# Mutational analysis of a nanobody designed against a Nocardioides phosphatase-domain protein

The starting design was a 112-residue nanobody (VHH) set against helices and adjoining loops of a tyrosine-specific protein phosphatase domain-containing protein from Nocardioides. All structures and outcomes described here were predicted by a model and have not been verified experimentally.

Target sequence: MPLCADPWNEVVPGLFQGGHDVLSQSGSACVVGDEFDLVVSLATRPGYGPSEGVEHVVLRLADAAIDPATGARVDEVAGRVADAVGDGRRVLVRCSGGLNRSGLVVASALVRLGSTPDAAIGAVRAARGPWALTNPGFVAHLRA

Starting nanobody: EVQLVESGGGLVQAGGSLRLSCVASGITSISPVMAWYRQPPGNERDWVATIIRDFTLYADSVKGRFTVSRDNAKNTLYLQMNSLEPEDTATYYCWDHKRKIWGQGTLVTVSS

Predicted starting complex, target first:
Amino acid sequence: MPLCADPWNEVVPGLFQGGHDVLSQSGSACVVGDEFDLVVSLATRPGYGPSEGVEHVVLRLADAAIDPATGARVDEVAGRVADAVGDGRRVLVRCSGGLNRSGLVVASALVRLGSTPDAAIGAVRAARGPWALTNPGFVAHLRA
Amino acid sequence: EVQLVESGGGLVQAGGSLRLSCVASGITSISPVMAWYRQPPGNERDWVATIIRDFTLYADSVKGRFTVSRDNAKNTLYLQMNSLEPEDTATYYCWDHKRKIWGQGTLVTVSS
């Protein structure tokens, strides 16, 4: 699976998707300071921020099949993301690769903002590339 | 008290146009995320469009025919509806995502 060129991309105004790994190999490129008002980490890496004082929500997810309890937790976090965007805040949702897990939460937030699942998936892929949201269980969760 | 009031609905012939307005009162600034929904007679409320600041998303059924816009100075959300079809007949509602409030609705009837 190819690495993304950018540490994060804006999917819609105020909502960003990112990862810990980038094509450029700059070790500091994915480290987050205070660029965002809310950071959601679906995977964590020591030293990758955000800065103390930035609101940080951690929901560790596997890039694997999704059960109803995990789906409910994803939906809860997606609601918080959608509300933060609705409040005009800058939100980063990240995982390790910045493709599947972060894509699931970002797309779920867009659905809560009114989007159809397919339009949300398209927006994520337009921002992060064609390898985003290739996990079929995640796509099925969005369409449910 | 914050209120959303829709207006601009009415009876229109198929192929016609209408512009809906949603005026927000009791606030100093319009929410960054606003939406239009519609409820056809006897059916559930369906999503039409969302505006995130100046970025827009549309349901497939209205894409290319409807345009959502906002005027922050007037605390107003607009829906320009062109090439109307009888299937567009519904009560149209404005939604403020931050405040979690609906407008009271405005009826659009499209006759063939």

Numbering is sequential along each chain and follows no antibody scheme. In CDR1, P32 lay against target G86 and G88, and V33 against target V85, G86 and L113. Framework W47 covered target G114 to T116, hydrogen-bonding to the G114 backbone. In CDR2, T50 reached target L113, while I52, R53 and F55 gathered around target P13. In CDR3, H97 and K100 engaged target D83, and K98 met target D87.

Each candidate was compared with its parent, the best design up to that point.

## 1. L57N

L57 in CDR2, which only grazed target S115, was changed to asparagine. The candidate underperformed in silico and was dropped. N57 could not be placed reliably, so the contacts left the loss unexplained.

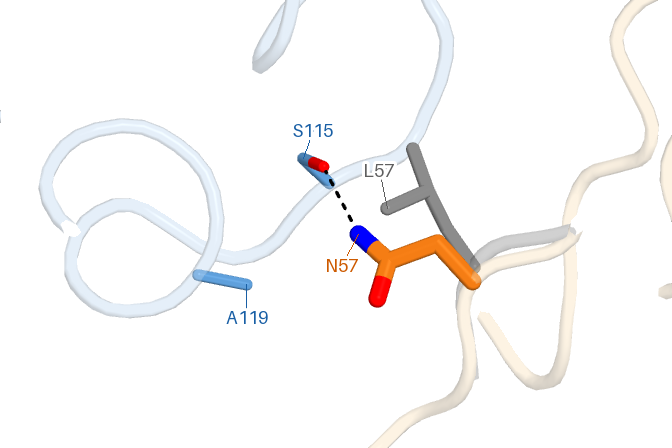
L57N near target S115 and A119, with the old side chain in gray, the new one in orange and target residues in blue. In every panel, a dashed line is a polar contact in that particular model; the discussion ignores those that don't recur across predictions.

## 2. T50M and H97Y

T50M replaced a threonine hydrogen-bonded to the backbone of target L113, and H97Y a histidine that touched L113 and hydrogen-bonded to target D83. Predicted binding improved, and this candidate became the parent.

M50 rested on target L113 and S115, while Y97 kept the hydrogen bond and lay against target A82, D83 and L113. Elsewhere, binder W47 reached target A119, binder P32 left target G88, and binder D60 approached the like-charged target D118. Fuller packing around L113 probably helped, although this comparison could not separate the two mutations.

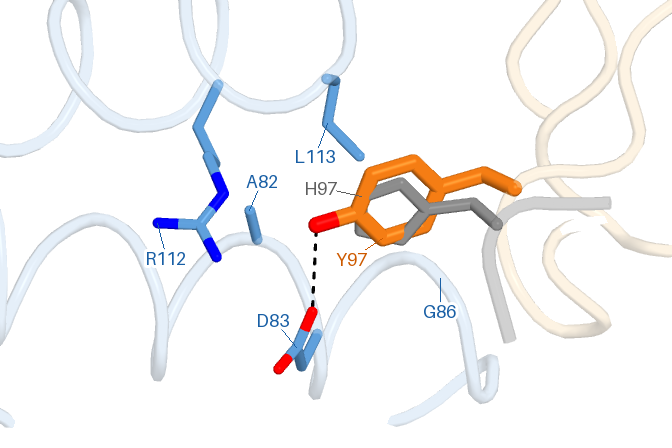
H97Y with target A82, D83, G86, R112 and L113.

## 3. Y97R

Arginine replaced binder Y97, which contacted target A82, D83 and L113. This candidate came out far behind in the prediction, and tyrosine stayed. R97 had no well-defined position. Although arginine could pair with D83, its flexible, charged chain may suit this partly nonpolar patch less than a ring does.

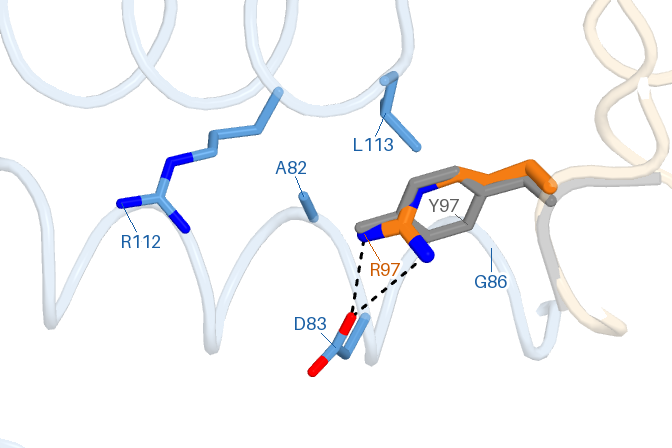
Y97R with target A82, D83, G86, R112 and L113.

## 4. F55E

F55 in CDR2, lying across target V12 and P13, became glutamate. Predicted binding was sharply reduced, and the parent was kept. The model did not settle on a position for E55. A carboxylate was probably a poor substitute for an aromatic ring against these nonpolar residues.

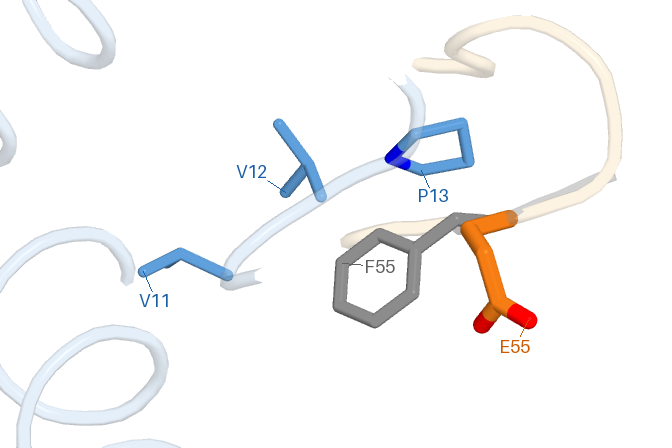
F55E beside target V11, V12 and P13.

## 5. K98H

Binder K98, which leaned on target D87, was mutated to histidine. The mutation was expected to hurt considerably and was not retained. The placement of H98 was uncertain, but a shorter, mostly neutral side chain would plausibly complement the aspartate less well than lysine.

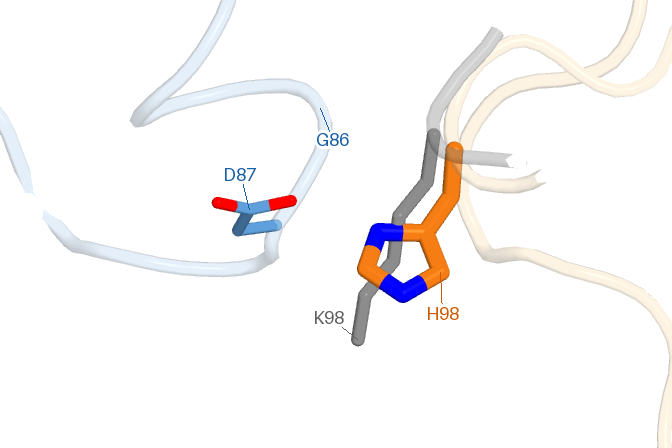
K98H beside target G86 and D87.

## 6. F55I

Isoleucine took the place of the binder's F55 ring over target V12 and P13. The candidate underperformed markedly in silico, leaving the parent in place. I55 adopted no reliable pose. Hydrophobicity alone seemed insufficient, perhaps because a branched chain lacks the flat face that an aromatic ring offers to proline.

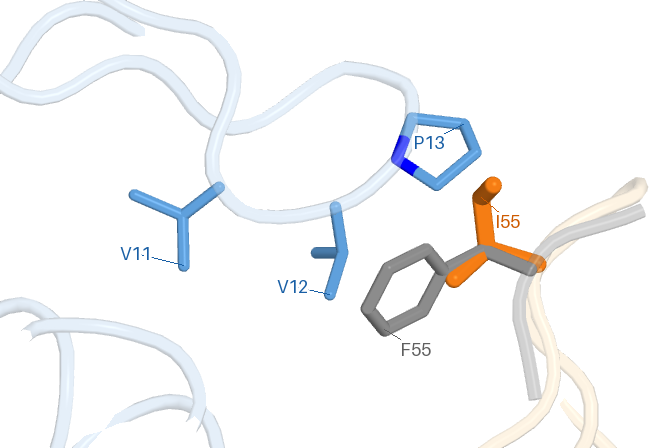
F55I beside target V11, V12 and P13.

## 7. V33L

V33 in CDR1, seated against target V85, G86 and L113, was lengthened to leucine. Predicted binding fell steeply, so valine was retained. L33 merely brushed those residues. Binder Y97 also lost its packing against target A82 and D83, as did binder K98 against target D87, suggesting that the extra bulk disturbed the neighbouring CDR3 contacts.

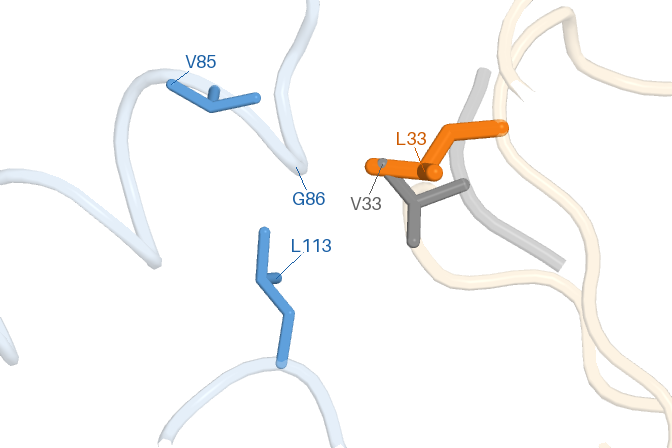
V33L with target V85, G86 and L113.

## 8. I30L

I30 in CDR1, which made no persistent contact with the target, was changed to leucine. The candidate came out ahead in the prediction and became the parent. L30 likewise lacked a stable contact, but binder P32 regained target G88 while binder V33 lost target G86. A small adjustment of the loop was possible, though the contacts did not clearly explain the gain.

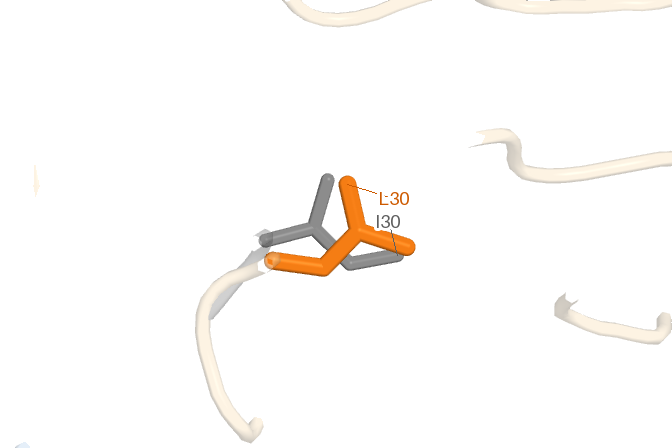
I30L, with no target residue near enough to be drawn.

## 9. I52N and F55V

Binder I52 and F55, both resting on target V12 and P13, became asparagine and valine, respectively. Together the mutations greatly reduced predicted binding, and neither was kept. Neither new side chain could be positioned with confidence. Loss of nonpolar cover was a likely cause, but the share due to I52N was not isolated.

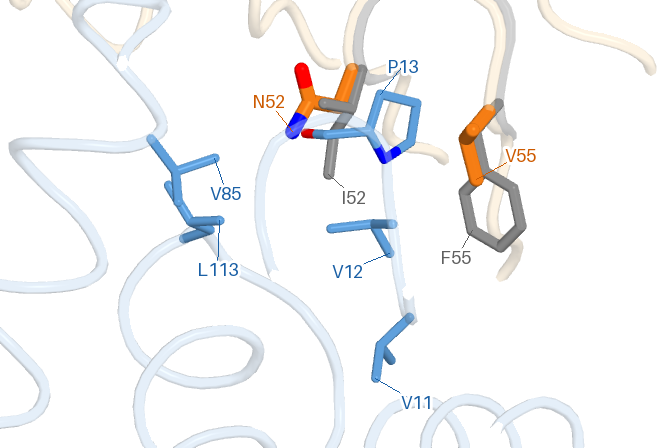
The I52N and F55V variant laid onto the parent's pose, with target V11, V12, P13, V85 and L113.

## 10. M50T

Binder M50, by then in contact with target L113, G114 and S115, was returned to threonine. The reversion fell far behind in silico, and methionine stayed. T50 recovered its hydrogen bond to the L113 backbone, and binder V33 and Y97 picked up target G86. However, V33 lost target L113 and binder W47 lost target A119. Methionine's packing appeared to be worth more than the hydrogen bond, even though the reversion also separated binder D60 from target D118.

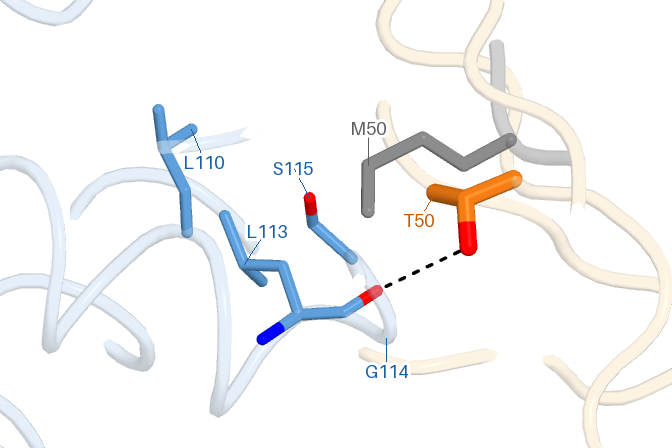
M50T with target L110, L113, G114 and S115.

## 11. R53P

Proline was substituted for R53 in CDR2, which lay against target P13. This was expected to hurt substantially, and the parent stood. The pose of P53 was unresolved. Proline restricts the backbone and lacks an amide hydrogen, so it may have distorted the loop carrying binder I52 and F55.

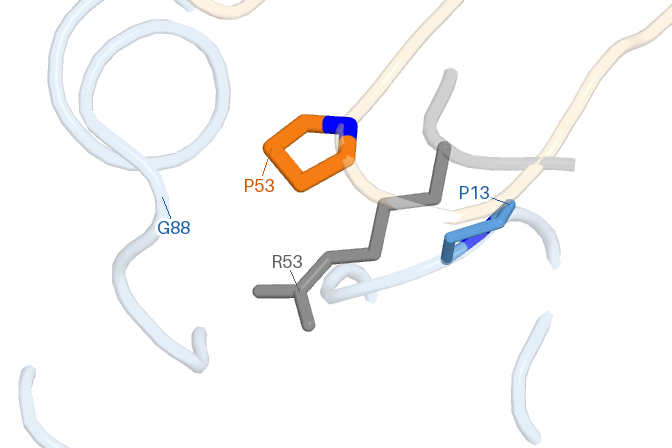
R53P near target P13 and G88.

## 12. F55Y

F55Y added a hydroxyl to the binder ring covering target V12 and P13. Predicted binding was essentially unchanged, and phenylalanine was carried forward. Y55 covered the same residues. Set beside the glutamate and isoleucine results, this suggested that the aromatic ring was the important feature.

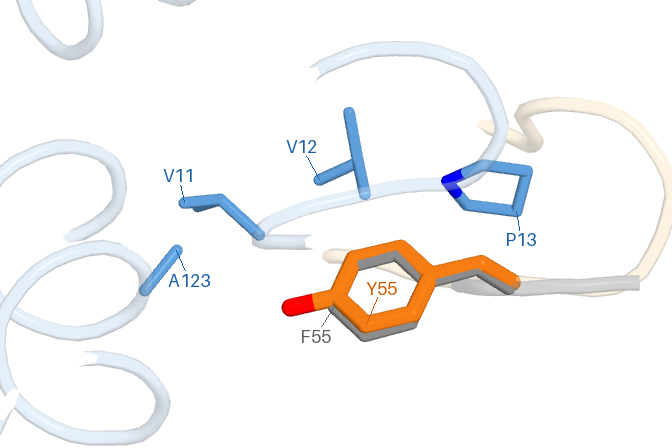
F55Y with target V11, V12, P13 and A123.

## 13. Y97H

Binder Y97, which touched target A82, D83 and L113 and hydrogen-bonded to D83, was reverted to histidine. The candidate underperformed in silico and was set aside. H97 retained only L113, although binder V33 regained target G86. This reversion indicated that tyrosine contributed in its own right, probably through the reach of its larger ring.

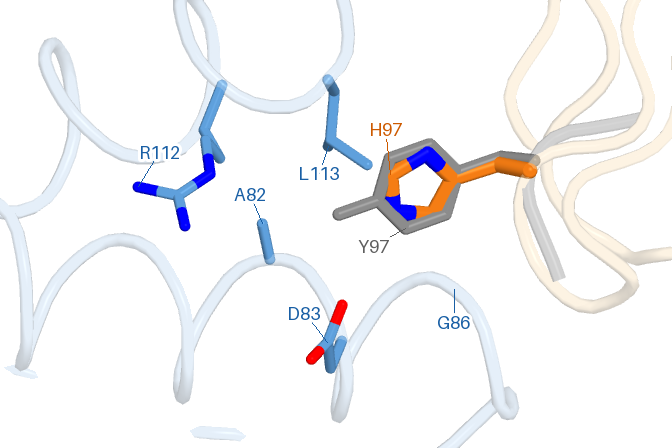
Y97H with target A82, D83, G86, R112 and L113.

## 14. P32A and Y97F

P32A removed a proline resting on target G88, while Y97F removed the hydroxyl from the ring contacting target A82, D83 and L113. The pair came out about level in the prediction and was not adopted.

A32 made no lasting contact. F97 lay against target A82, G86 and L113 without the D83 hydrogen bond, and binder K98 no longer rested on target D87. Ring packing may therefore have mattered more than that bond, though the two mutations could have offset each other.

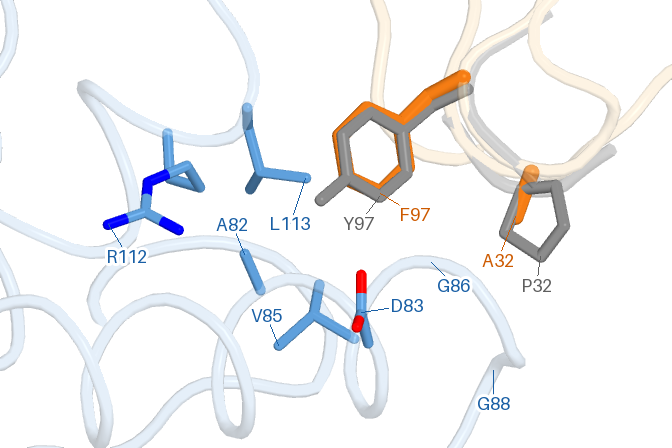
P32A and Y97F with target A82, D83, V85, G86, G88, R112 and L113.

## 15. P32I

Binder P32, in contact with target G88, was mutated to isoleucine. The candidate outperformed the parent in silico and replaced it. I32 only skimmed target V85 to G88, but binder K98 went from simple packing to a salt bridge with target D87. The benefit may thus have been indirect, arising from better charge pairing nearby.

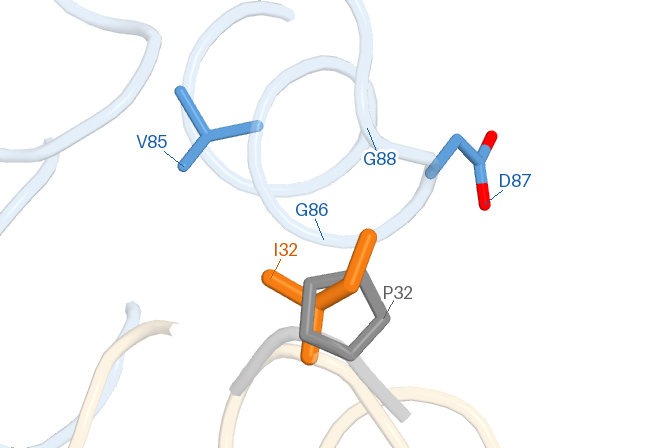
P32I with target V85, G86, D87 and G88.

## Final design and preferences of the target

The best design was candidate 15, carrying I30L, P32I, T50M and H97Y. It came out far ahead of the starting design in the prediction, with a confidently modelled interface.

Final nanobody: EVQLVESGGGLVQAGGSLRLSCVASGITSLSIVMAWYRQPPGNERDWVAMIIRDFTLYADSVKGRFTVSRDNAKNTLYLQMNSLEPEDTATYYCWDYKRKIWGQGTLVTVSS

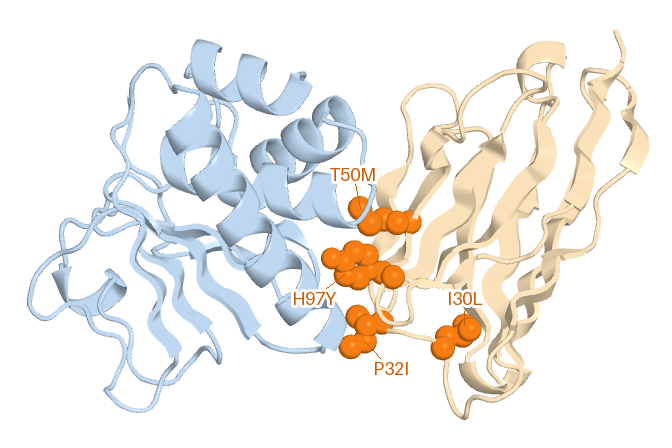
The final complex, with the target in pale blue, the binder in pale orange and side chains that differ from the start as orange spheres.

The predictions favored nonpolar cover of two target patches. Around target L113, they preferred a compact valine at binder position 33, methionine over threonine at 50, and a six-membered aromatic ring at 97, where tyrosine also hydrogen-bonded to target D83. At target V12 and P13, they preferred phenylalanine or tyrosine at binder position 55, alongside I52 and R53.

At the edges, the favored design paired binder K98 with target D87 and placed binder L57 and the unvaried W47 against target A119. Leucine at 30 and isoleucine at 32 were favored despite little direct contact.

The predictions argued against lengthening V33, giving up the ring at 55, and introducing proline at 53, asparagine at 57, arginine or histidine at 97, or histidine at 98. Overall, they favored side chains shaped to fit this surface over ones that merely offered hydrophobicity or a hydrogen bond.